Shaping a nanobody against a papain-like peptidase domain

Our target is a peptidase C1A papain C-terminal domain-containing protein from a Verrucomicrobiota bacterium, possibly just one domain of it, with this sequence: MSPHVGEIDGDPMTQTQVHALGPILNQQKTQSCVGHGWTLFVTSAPQLTSPGPDPYRIYHEAQELDDIAGEEPIYFGTTVRAGAKAMLQDGWITGDYVWAEDARVLWKYVLTRGPVVLGSDWFEGMNRVDNNGFVALSGARVGGHCYLCYGVSASDRAFLCANSWGKTWGDGGIFLFRFDDVRTLFWRQQMVACSAVESG

Our binder is a nanobody of 116 residues, and it starts out like this: QVQLQESGGGLVQAGGSLRLSCAASGNSLEYLDSGWYRQAPGKEREFVAGILDDKLDYADSVKGRFTISRDNAKNTVYLQMNSLKPEDTAVYYCAAFDEYISKWYWGQGTQVTVSS

Modelled complex:
Amino acid sequence: MSPHVGEIDGDPMTQTQVHALGPILNQQKTQSCVGHGWTLFVTSAPQLTSPGPDPYRIYHEAQELDDIAGEEPIYFGTTVRAGAKAMLQDGWITGDYVWAEDARVLWKYVLTRGPVVLGSDWFEGMNRVDNNGFVALSGARVGGHCYLCYGVSASDRAFLCANSWGKTWGDGGIFLFRFDDVRTLFWRQQMVACSAVESG
Amino acid sequence: QVQLQESGGGLVQAGGSLRLSCAASGNSLEYLDSGWYRQAPGKEREFVAGILDDKLDYADSVKGRFTISRDNAKNTVYLQMNSLKPEDTAVYYCAAFDEYISKWYWGQGTQVTVSS
């Protein structure tokens, strides 16, 4: 991801960017978060695809493409990488997909380029937002989840993220994710961050 | 260029204690994220403990038994391991991360073996 970061004047952590977000999705009771995360990626700025793909179709195709044997009903879920492959195979993204290795590169990329699909371990404290819209990296691990980072807020020192649990969850379907908590997840190797770049 | 050197591994009885040390050179650990990972045979490397902007973090499996600390004067990070169990047997790796240049540094590892 680092070679694709745009020009930054001054300290990136003092700068804010919010990309126009596509419609908030609801995966219901399915394990299709990866399909929803990638769908929201292409429906958000800068790409603004309208209408986007069927997130359940993307999820199913990602299961066929991942390195994990089986698909539903034998195997549930998939990977952010397999979601990127499905999006590329079906032509919803073009060029290559790229990875951030840390929270500072993620911040710089979102600040200068566009949204990023996140996949991470998910903890009990992330199941709700507080009065200021933040999730907490606290409590027991409850599984893995995929969601979209569409902005960075200097005043909050946080990533702006969109979930796929509908508009009644969180703060209108979105949440703030503290920079330090995302940094902790990268340090623990419990986060992946993927974006797509256009063919040169 | 940061170099990391672990020491203090060895063989210990279950219920015993060990203290691992990781001496750093090339930069001060005060300005880096630092900590410990471990890898048991046939398993993936896993997080054990870390110091991130002076905040301490522990894996659930070691919380209450292990203590991480840093001595800035000696440029050394420590892992005090108490109440050791056979499942703690692994190669323990010191790690540091420079957030500003997005670079990881790893030690060569030290073996810890806990016999029952």
């Amino acid at each position: 991801m680092s070679p694709h970061v745009g020009e930054i004047d001054g300290d990136p952590m003092t700068q804010t960017q919010v990309h126009a977000l596509g419609p908030i999705l609801n995966q219901q009771k399915t394990q299709s978060c990866v399909g929803h995360g990638w769908t929201l990626f292409v429906t958000s700025a800068p790409q603004l695809t309208s209408p986007g793909p069927d997130p359940y179709r993307i999820y199913h195709e990602a299961q066929e493409l991942d390195d994990i044997a089986g698909e539903e009903p034998i195997y549930f879920g998939t990977t952010v990488r397999a979601g990127a492959k499905a999006m590329l195979q079906d032509g919803w993204i073009t060029g290559d997909y790229v990875w951030a290795e840390d929270a500072r590169v993620l911040w710089k990329y979102v600040l200068t380029r566009g949204p990023v699909v996140l996949g991470s371990d998910w903890f009990e404290g992330m199941n709700r937002v507080d009065n200021n819209g933040f999730v907490a990296l606290s409590g027991a691990r409850v599984g893995g989840h995929c969601y979209l980072c569409y902005g960075v807020s200097a005043s909050d020192r946080a990533f702006l993220c969109a979930n796929s649990w509908g508009k009644t969850w969180g703060d209108g379907g979105i949440f703030l994710f503290r920079f330090d908590d995302v940094r902790t997840l990268f340090w623990r190797q419990q986060m992946v961050a993927c974006s797509a770049v256009e063919s040169g | 260029q940061v170099q990391l050197q672990e020491s203090g591994g060895g063989l210990v009885q279950a219920g015993g204690s060990l203290r691992l040390s990781c001496a750093a050179s090339g930069n001060s650990l005060e300005y880096l994220d630092s900590g410990w990972y471990r890898q048991a045979p046939g398993k993936e490397r896993e997080f054990v403990a870390g110091i991130l902007d002076d905040k301490l973090d522990y894996a659930d499996s070691v919380k209450g038994r292990f203590t991480i600390s840093r001595d800035n004067a000696k440029n050394t990070v420590y892992l005090q391991m108490n109440s050791l169990k056979p499942e703690d047997t692994a190669v323990y790796y010191c790690a540091a991360f420079d957030e500003y240049i997005s670079k990881w540094y790893w030690g060569q590892g030290t073996q810890v073996t806990v016999s029952s």

The site we will be looking at brings together the target's helical residues R104, V105, R183, T184, F186, W187 and R188, and its loop residues S2, E101, D102 and Q189. Numbering runs sequentially along each chain, with no antibody scheme. Every structure and every effect on binding here is a computed prediction, not a measurement.

At each step, a script makes one or more substitutions in the best design so far, which we call the baseline. At the outset, the model cannot place the nanobody on the target with any confidence.

We begin with two substitutions in the binder's CDR3, A to M at position 96 and W to Y at position 104. With no dependable pose, neither old residue has contacts we can describe. Under this variant, interaction with the target is predicted to be essentially unaffected. The placement remains uncertain, so we learn little about either position, and we keep the starting design.

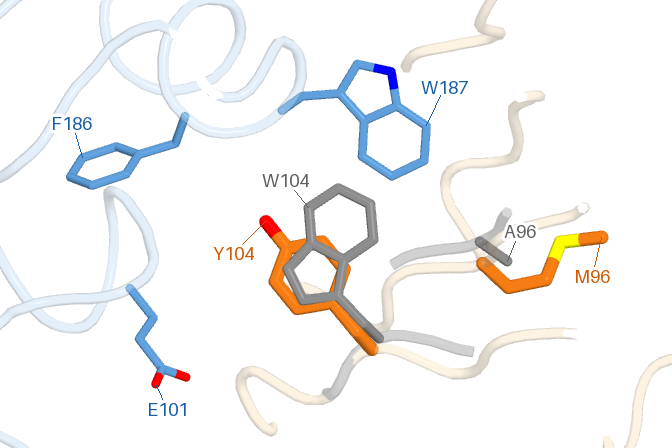
A to M at position 96 and W to Y at position 104 near target E101, F186 and W187, with old side chains in gray, new ones in orange and target residues in blue. In every panel, a dashed line is a polar contact in that particular model; the text counts only contacts that most of the models share.

Next, also in CDR3, comes F to L at position 97, where the phenylalanine likewise has no known partner. This variant behaves in the model as an improved binder, and it becomes the baseline. We now have a credible pose, with L97 resting against the target's D102. Leucine is smaller and more flexible than phenylalanine and may let the loop settle, though there is no earlier pose to compare.

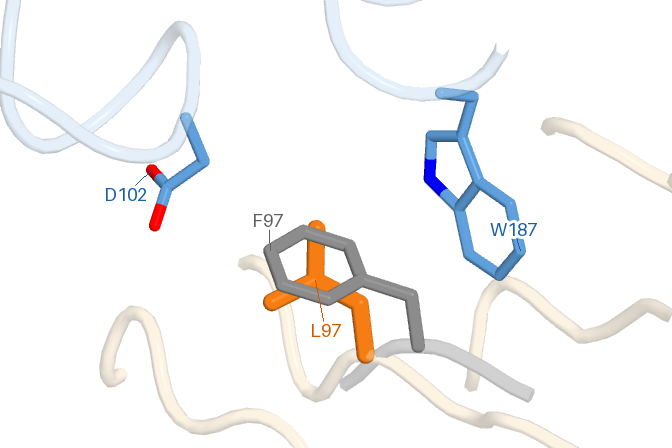
F to L at position 97, with target D102 and W187.

Now we move to CDR2, for D to T at position 57. The aspartate lies against the target's R188 and forms a salt bridge with it. Owing to this substitution, the modelled complex strengthens, and we carry the threonine forward. T57 holds the same arginine through a hydrogen bond. The contacts do not explain why a neutral partner should beat a charged one here.

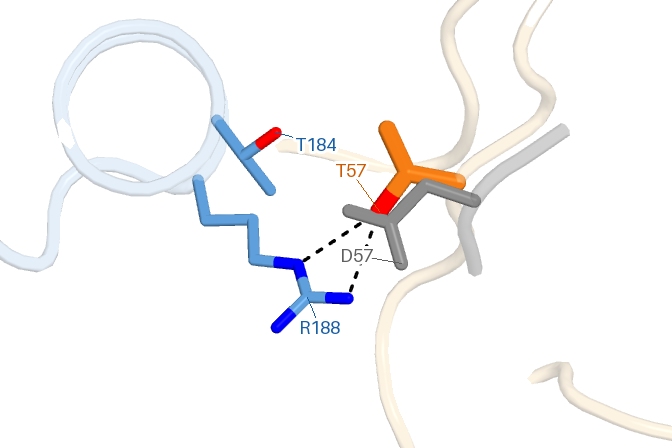
D to T at position 57, with target T184 and R188.

In CDR1, we try D to Y at position 33. This aspartate makes a salt bridge with the target's R183 and touches its W187. The variant is predicted to bind more tightly than the baseline, and replaces it.

Y33 gives up the salt bridge and packs against W187, and the whole nanobody shifts. The binder's framework residues Y37 and F47 leave W187, and its R45 loses a backbone hydrogen bond to the target's Q189. In exchange, CDR3 gains ground: E99 meets the target's D102, S102 meets its V105, and W104 hydrogen-bonds to the backbone of its E101. An aromatic ring is a natural neighbor for tryptophan, but the benefit may owe as much to this new seating.

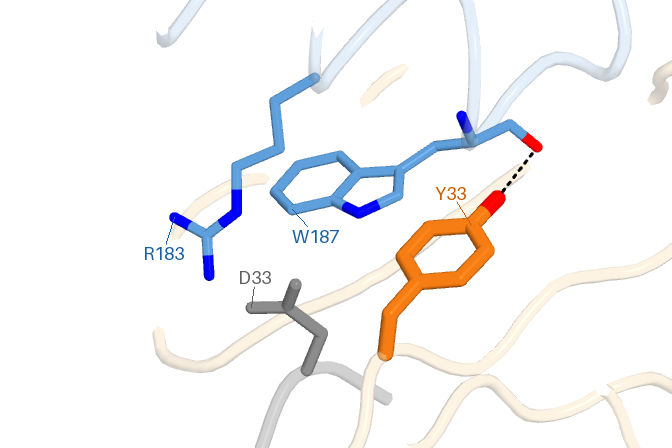
D to Y at position 33, with target R183 and W187.

Back in CDR3, we take S to I at position 102. The binder's serine hydrogen-bonds to the target's D102, which happens to share its number, and sits against V105. Predicted affinity after this substitution stands far below that of the baseline, so the serine stays. The model no longer settles on a pose. Isoleucine might seem a good match for a valine, but it has no hydroxyl for the aspartate, and its branched bulk may not fit.

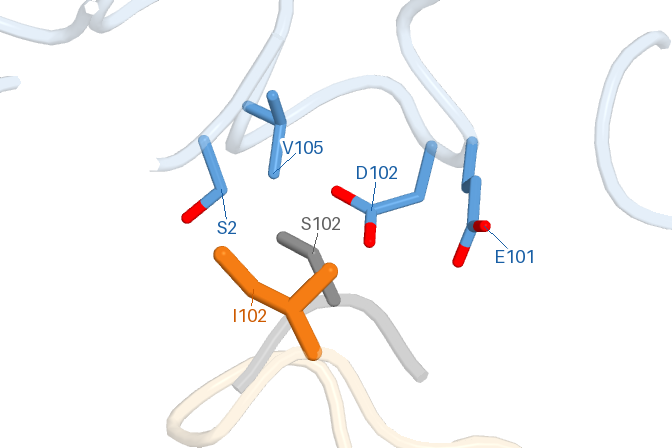
S to I at position 102, with target S2, E101, D102 and V105.

The next step is L to Y at position 52, in CDR2, where the leucine leans on the target's W187. On the modelling, this variant is thought to leave the nanobody better able to bind, and we adopt it. Y52 keeps the W187 contact and also reaches the target's R183, both packing against it and hydrogen-bonding to it. Tyrosine probably suits this spot because it offers a flat ring and a polar tip to two neighbors that can use them.

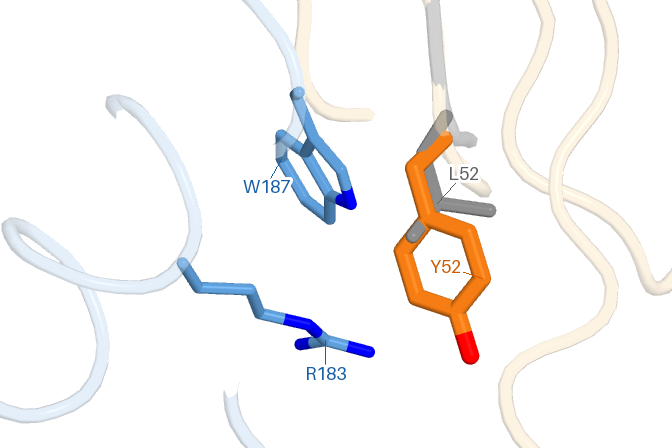
L to Y at position 52, with target R183 and W187.

Now consider S to T at position 102. The serine still has its hydrogen bond to the target's D102 and its contact with V105. Under this variant, interaction with the target is predicted to be strongly disfavored, and we leave it behind. Threonine keeps both interactions and even touches the target's E101, but the binder's L97 comes away from D102. So a hydroxyl is not enough. The extra methyl group may nudge the loop out of position.

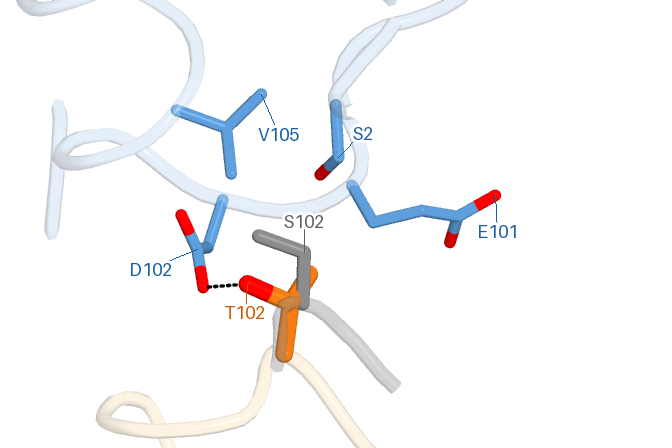
S to T at position 102, with target S2, E101, D102 and V105.

We follow with Y to I at position 52, replacing the tyrosine that lies on the target's R183 and W187 and hydrogen-bonds to the arginine. This variant behaves in the model as a badly compromised binder, so the tyrosine remains. I52 touches only W187, much as leucine did. Both aliphatic residues miss R183, which suggests that reaching the arginine is what sets tyrosine apart.

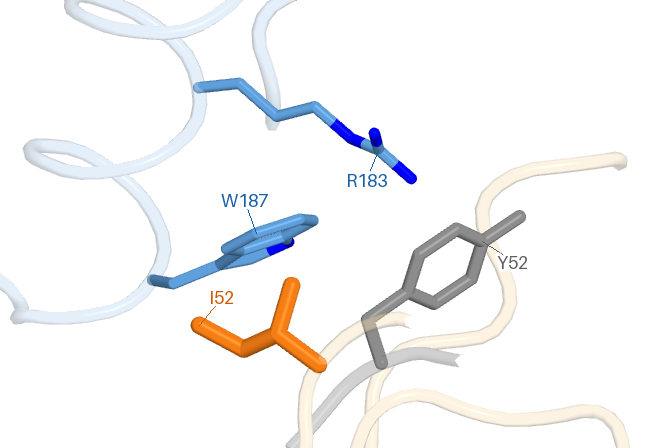
Y to I at position 52, with target R183 and W187.

Then comes Y to R at position 33. In the current baseline, this tyrosine packs against the target's W187 and also hydrogen-bonds to its backbone. Owing to the substitution, the modelled complex weakens sharply, and the baseline holds. No reliable pose emerges. Arginine can stack on tryptophan, but here it would bring a positive charge close to the target's R183, and repulsion is a plausible reason.

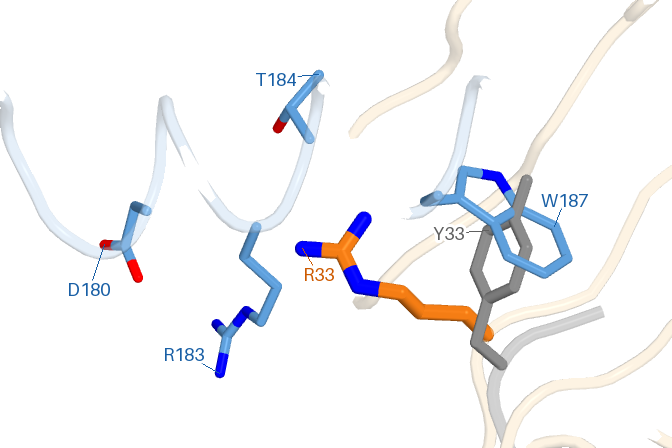
Y to R at position 33, with target D180, R183, T184 and W187.

Staying in CDR1, we pair Y to D at position 33 with S to T at position 34. The tyrosine holds the target's W187 as we just saw, while the serine has no lasting contact with the target. This variant is predicted to bind much less tightly than the baseline, and is dropped. Again the model cannot place it. Losing the ring beside W187 is the obvious suspect, but we cannot separate that from the change next door.

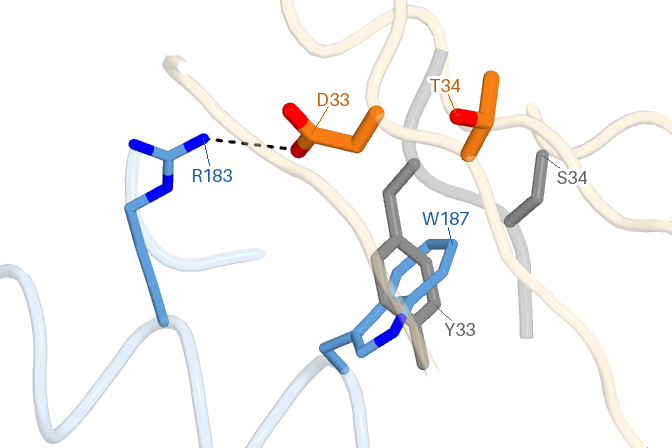
Y to D at position 33 and S to T at position 34, with target R183 and W187.

Another pairing combines Y to D at position 33 with Y to W at position 52. Both tyrosines rest on the target's W187, with Y33 bonded to its backbone and Y52 bonded to R183. Computed affinity after these substitutions stands far below that of the baseline, and we keep both tyrosines.

Locally, the new contacts look respectable. D33 forms a salt bridge with R183 and a hydrogen bond with W187, while W52 packs against the target's R183, T184 and W187 without hydrogen-bonding to the arginine. The binder's Y37 and F47 return to W187, and F47 makes a backbone hydrogen bond to the target's Q189. But the CDR3 contacts that arrived with Y33 disappear. That resembles the earlier seating and may explain the loss, although neither substitution can be blamed alone.

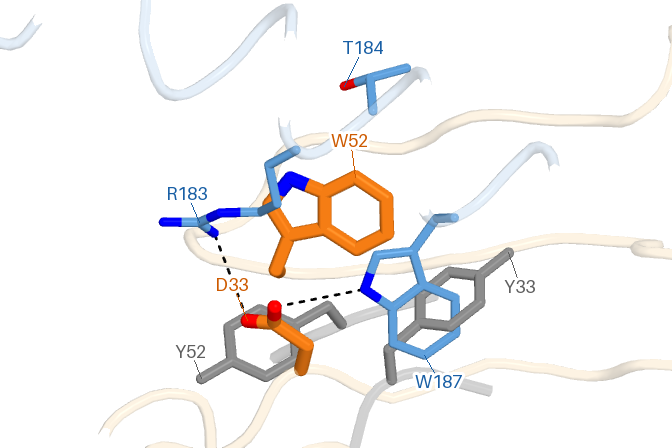
Y to D at position 33 and Y to W at position 52, with target R183, T184 and W187.

We turn to E to Q at position 99, in CDR3. The glutamate makes a salt bridge with the target's R183, hydrogen-bonds to its W187 and touches its R104. It also lies against the target's D102, a like charge. The variant is thought, from the computation, to leave the nanobody far less able to bind, so E99 stays. The pose becomes uncertain. Glutamine has nearly the same shape but no charge, so the attraction to R183 probably outweighs any repulsion from D102.

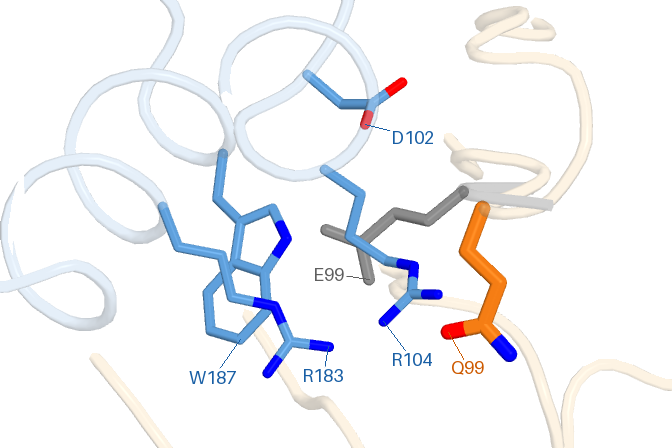
E to Q at position 99, laid onto the earlier design's pose, with target D102, R104, R183 and W187.

Next we have S to T at position 28, in CDR1, together with T to D at position 57. The serine makes no steady contact, and the threonine hydrogen-bonds to the target's R188. Under this variant, interaction with the target is predicted to be favored, and both substitutions enter the baseline.

T28 makes no steady contact either, while D57 restores the salt bridge with R188. Notice that this undoes an earlier gain. The binder has since acquired two tyrosines and shifted, so aspartate may now meet the arginine at a better angle. But we never see these two substitutions apart, and T28 could contribute indirectly.

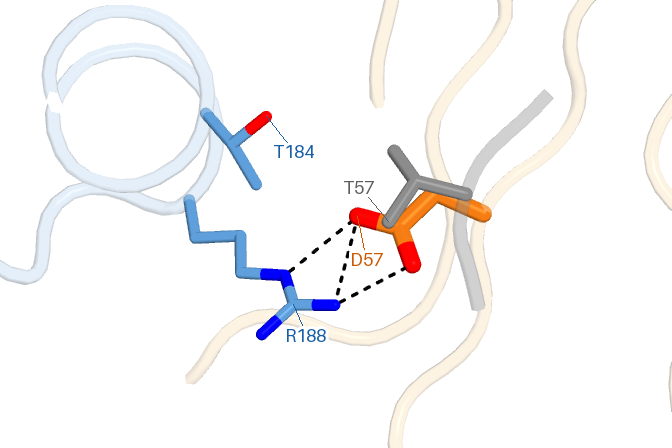
T to D at position 57, with target T184 and R188.

From this baseline we try D to P at position 57, in place of the aspartate that pairs with the target's R188. The variant behaves in the model as a severely compromised binder, and we set it aside. Proline only grazes the target's W187. The binder's K55 picks up W187 and its E99 picks up the target's R104, but Y33 and E99 lose their hydrogen bonds to W187, and Y37 leaves R188. With no polar side chain to hold the arginine, and a more constrained backbone, the neighboring contacts seem to slip too.

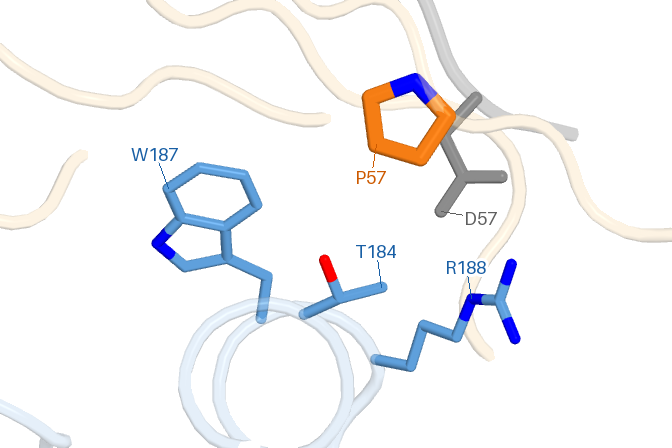
D to P at position 57, with target T184, W187 and R188.

Now take S to Y at position 102, where the serine bonds to the target's D102 beside V105. Owing to this substitution, the predicted complex weakens greatly, and the baseline is unchanged. The tyrosine spreads across the target's S2, D102, R104, V105 and K108, and hydrogen-bonds to K108. Yet the bond to D102 is gone, and the binder's W104 loses the target's Q189. Touching more surface apparently does not make up for disturbing a close fit.

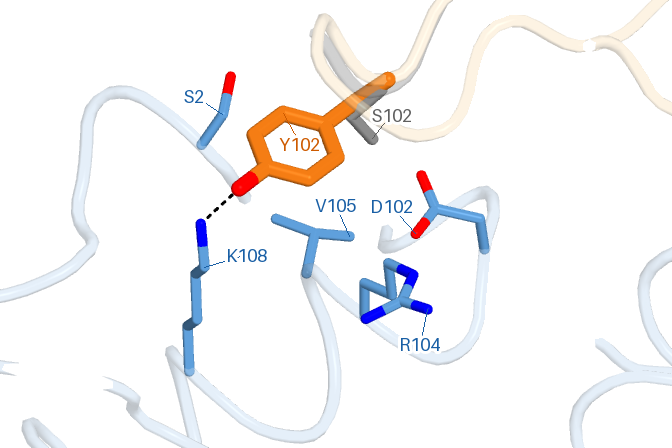
S to Y at position 102, with target S2, D102, R104, V105 and K108.

We also revisit S to I at position 102 on the present baseline, with the serine making those same contacts. This variant is predicted to bind far less tightly, so serine is retained. This time there is a pose to inspect. I102 packs against the target's D102 and V105 with no hydrogen bond, and the binder's L97 loses D102, just as with threonine. Every replacement tried here is larger than serine, which points to limited room.

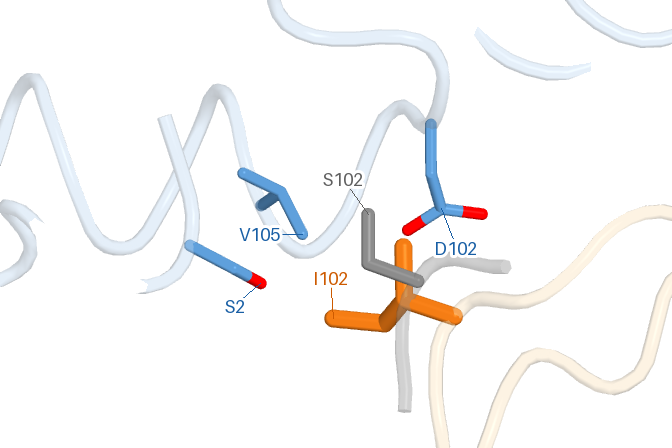
S to I at position 102, with target S2, D102 and V105.

Then we have D to Y at position 57, again replacing the salt-bridge partner of the target's R188. Expected affinity after this substitution stands below that of the baseline, though by less than with proline, and the aspartate stays. Y57 packs against the target's T184 and W187 instead of engaging R188. As with proline, the binder's E99 gains the target's R104, Y33 and E99 lose their hydrogen bonds to W187, and Y37 leaves R188. The shared pattern suggests that holding R188 helps keep these neighbors aligned.

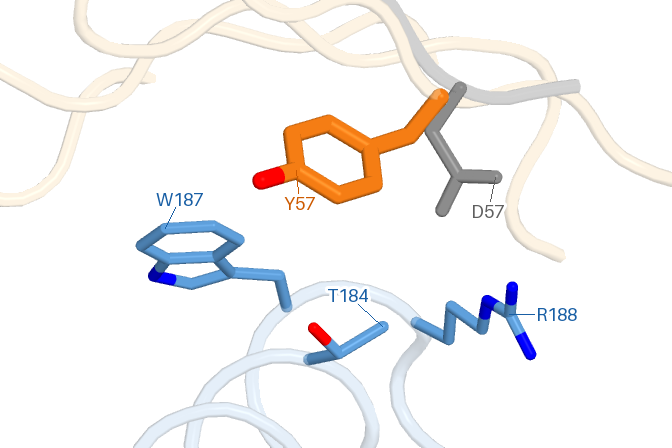
D to Y at position 57, with target T184, W187 and R188.

That leaves the baseline carrying T28 and D57 as our best design, with this sequence: QVQLQESGGGLVQAGGSLRLSCAASGNTLEYLYSGWYRQAPGKEREFVAGIYDDKLDYADSVKGRFTISRDNAKNTVYLQMNSLKPEDTAVYYCAALDEYISKWYWGQGTQVTVSS

It differs from the start by S to T at position 28, D to Y at position 33, L to Y at position 52 and F to L at position 97. It is predicted to bind far better than the starting nanobody, and its interface is modelled with confidence.

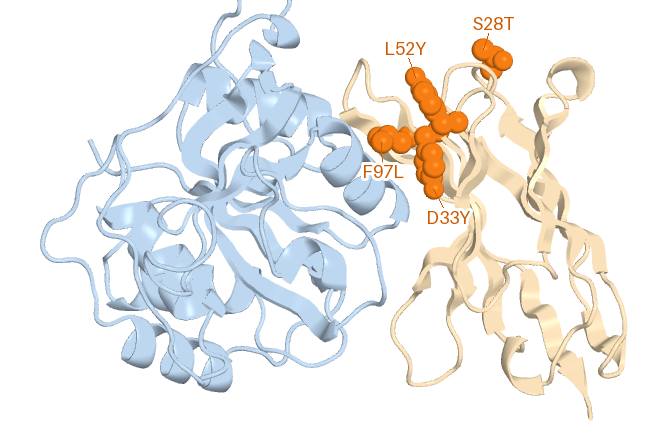
The whole final complex, with the target in pale blue, the binder in pale orange and the side chains that differ from the start as orange spheres.

So what does this target want from a binder? The predictions favor aromatic side chains around its W187, with polar partners for the arginines on either side. That means tyrosine at binder position 33 for W187 and its backbone, and tyrosine at 52 to span W187 and R183. They favor a negative charge at 99 for R183, and a short polar residue at 57 for R188, which is aspartate in the best design.

Beside the target's D102, they favor leucine over phenylalanine at binder position 97, and a small, hydrogen-bonding serine at 102. The binder's W104 and framework residues Y37, F47 and W106 complete the interface from the target's W187 to Q189, with W104 also bonding to the backbone of E101, though no step isolates their contributions.

The predictions argue against a charged residue at binder position 33, an aliphatic one at 52, neutralizing 99, enlarging 102, or putting anything at 57 that lets go of R188. Throughout, they favor side chains that preserve their neighbors' contacts over those that merely add contacts of their own.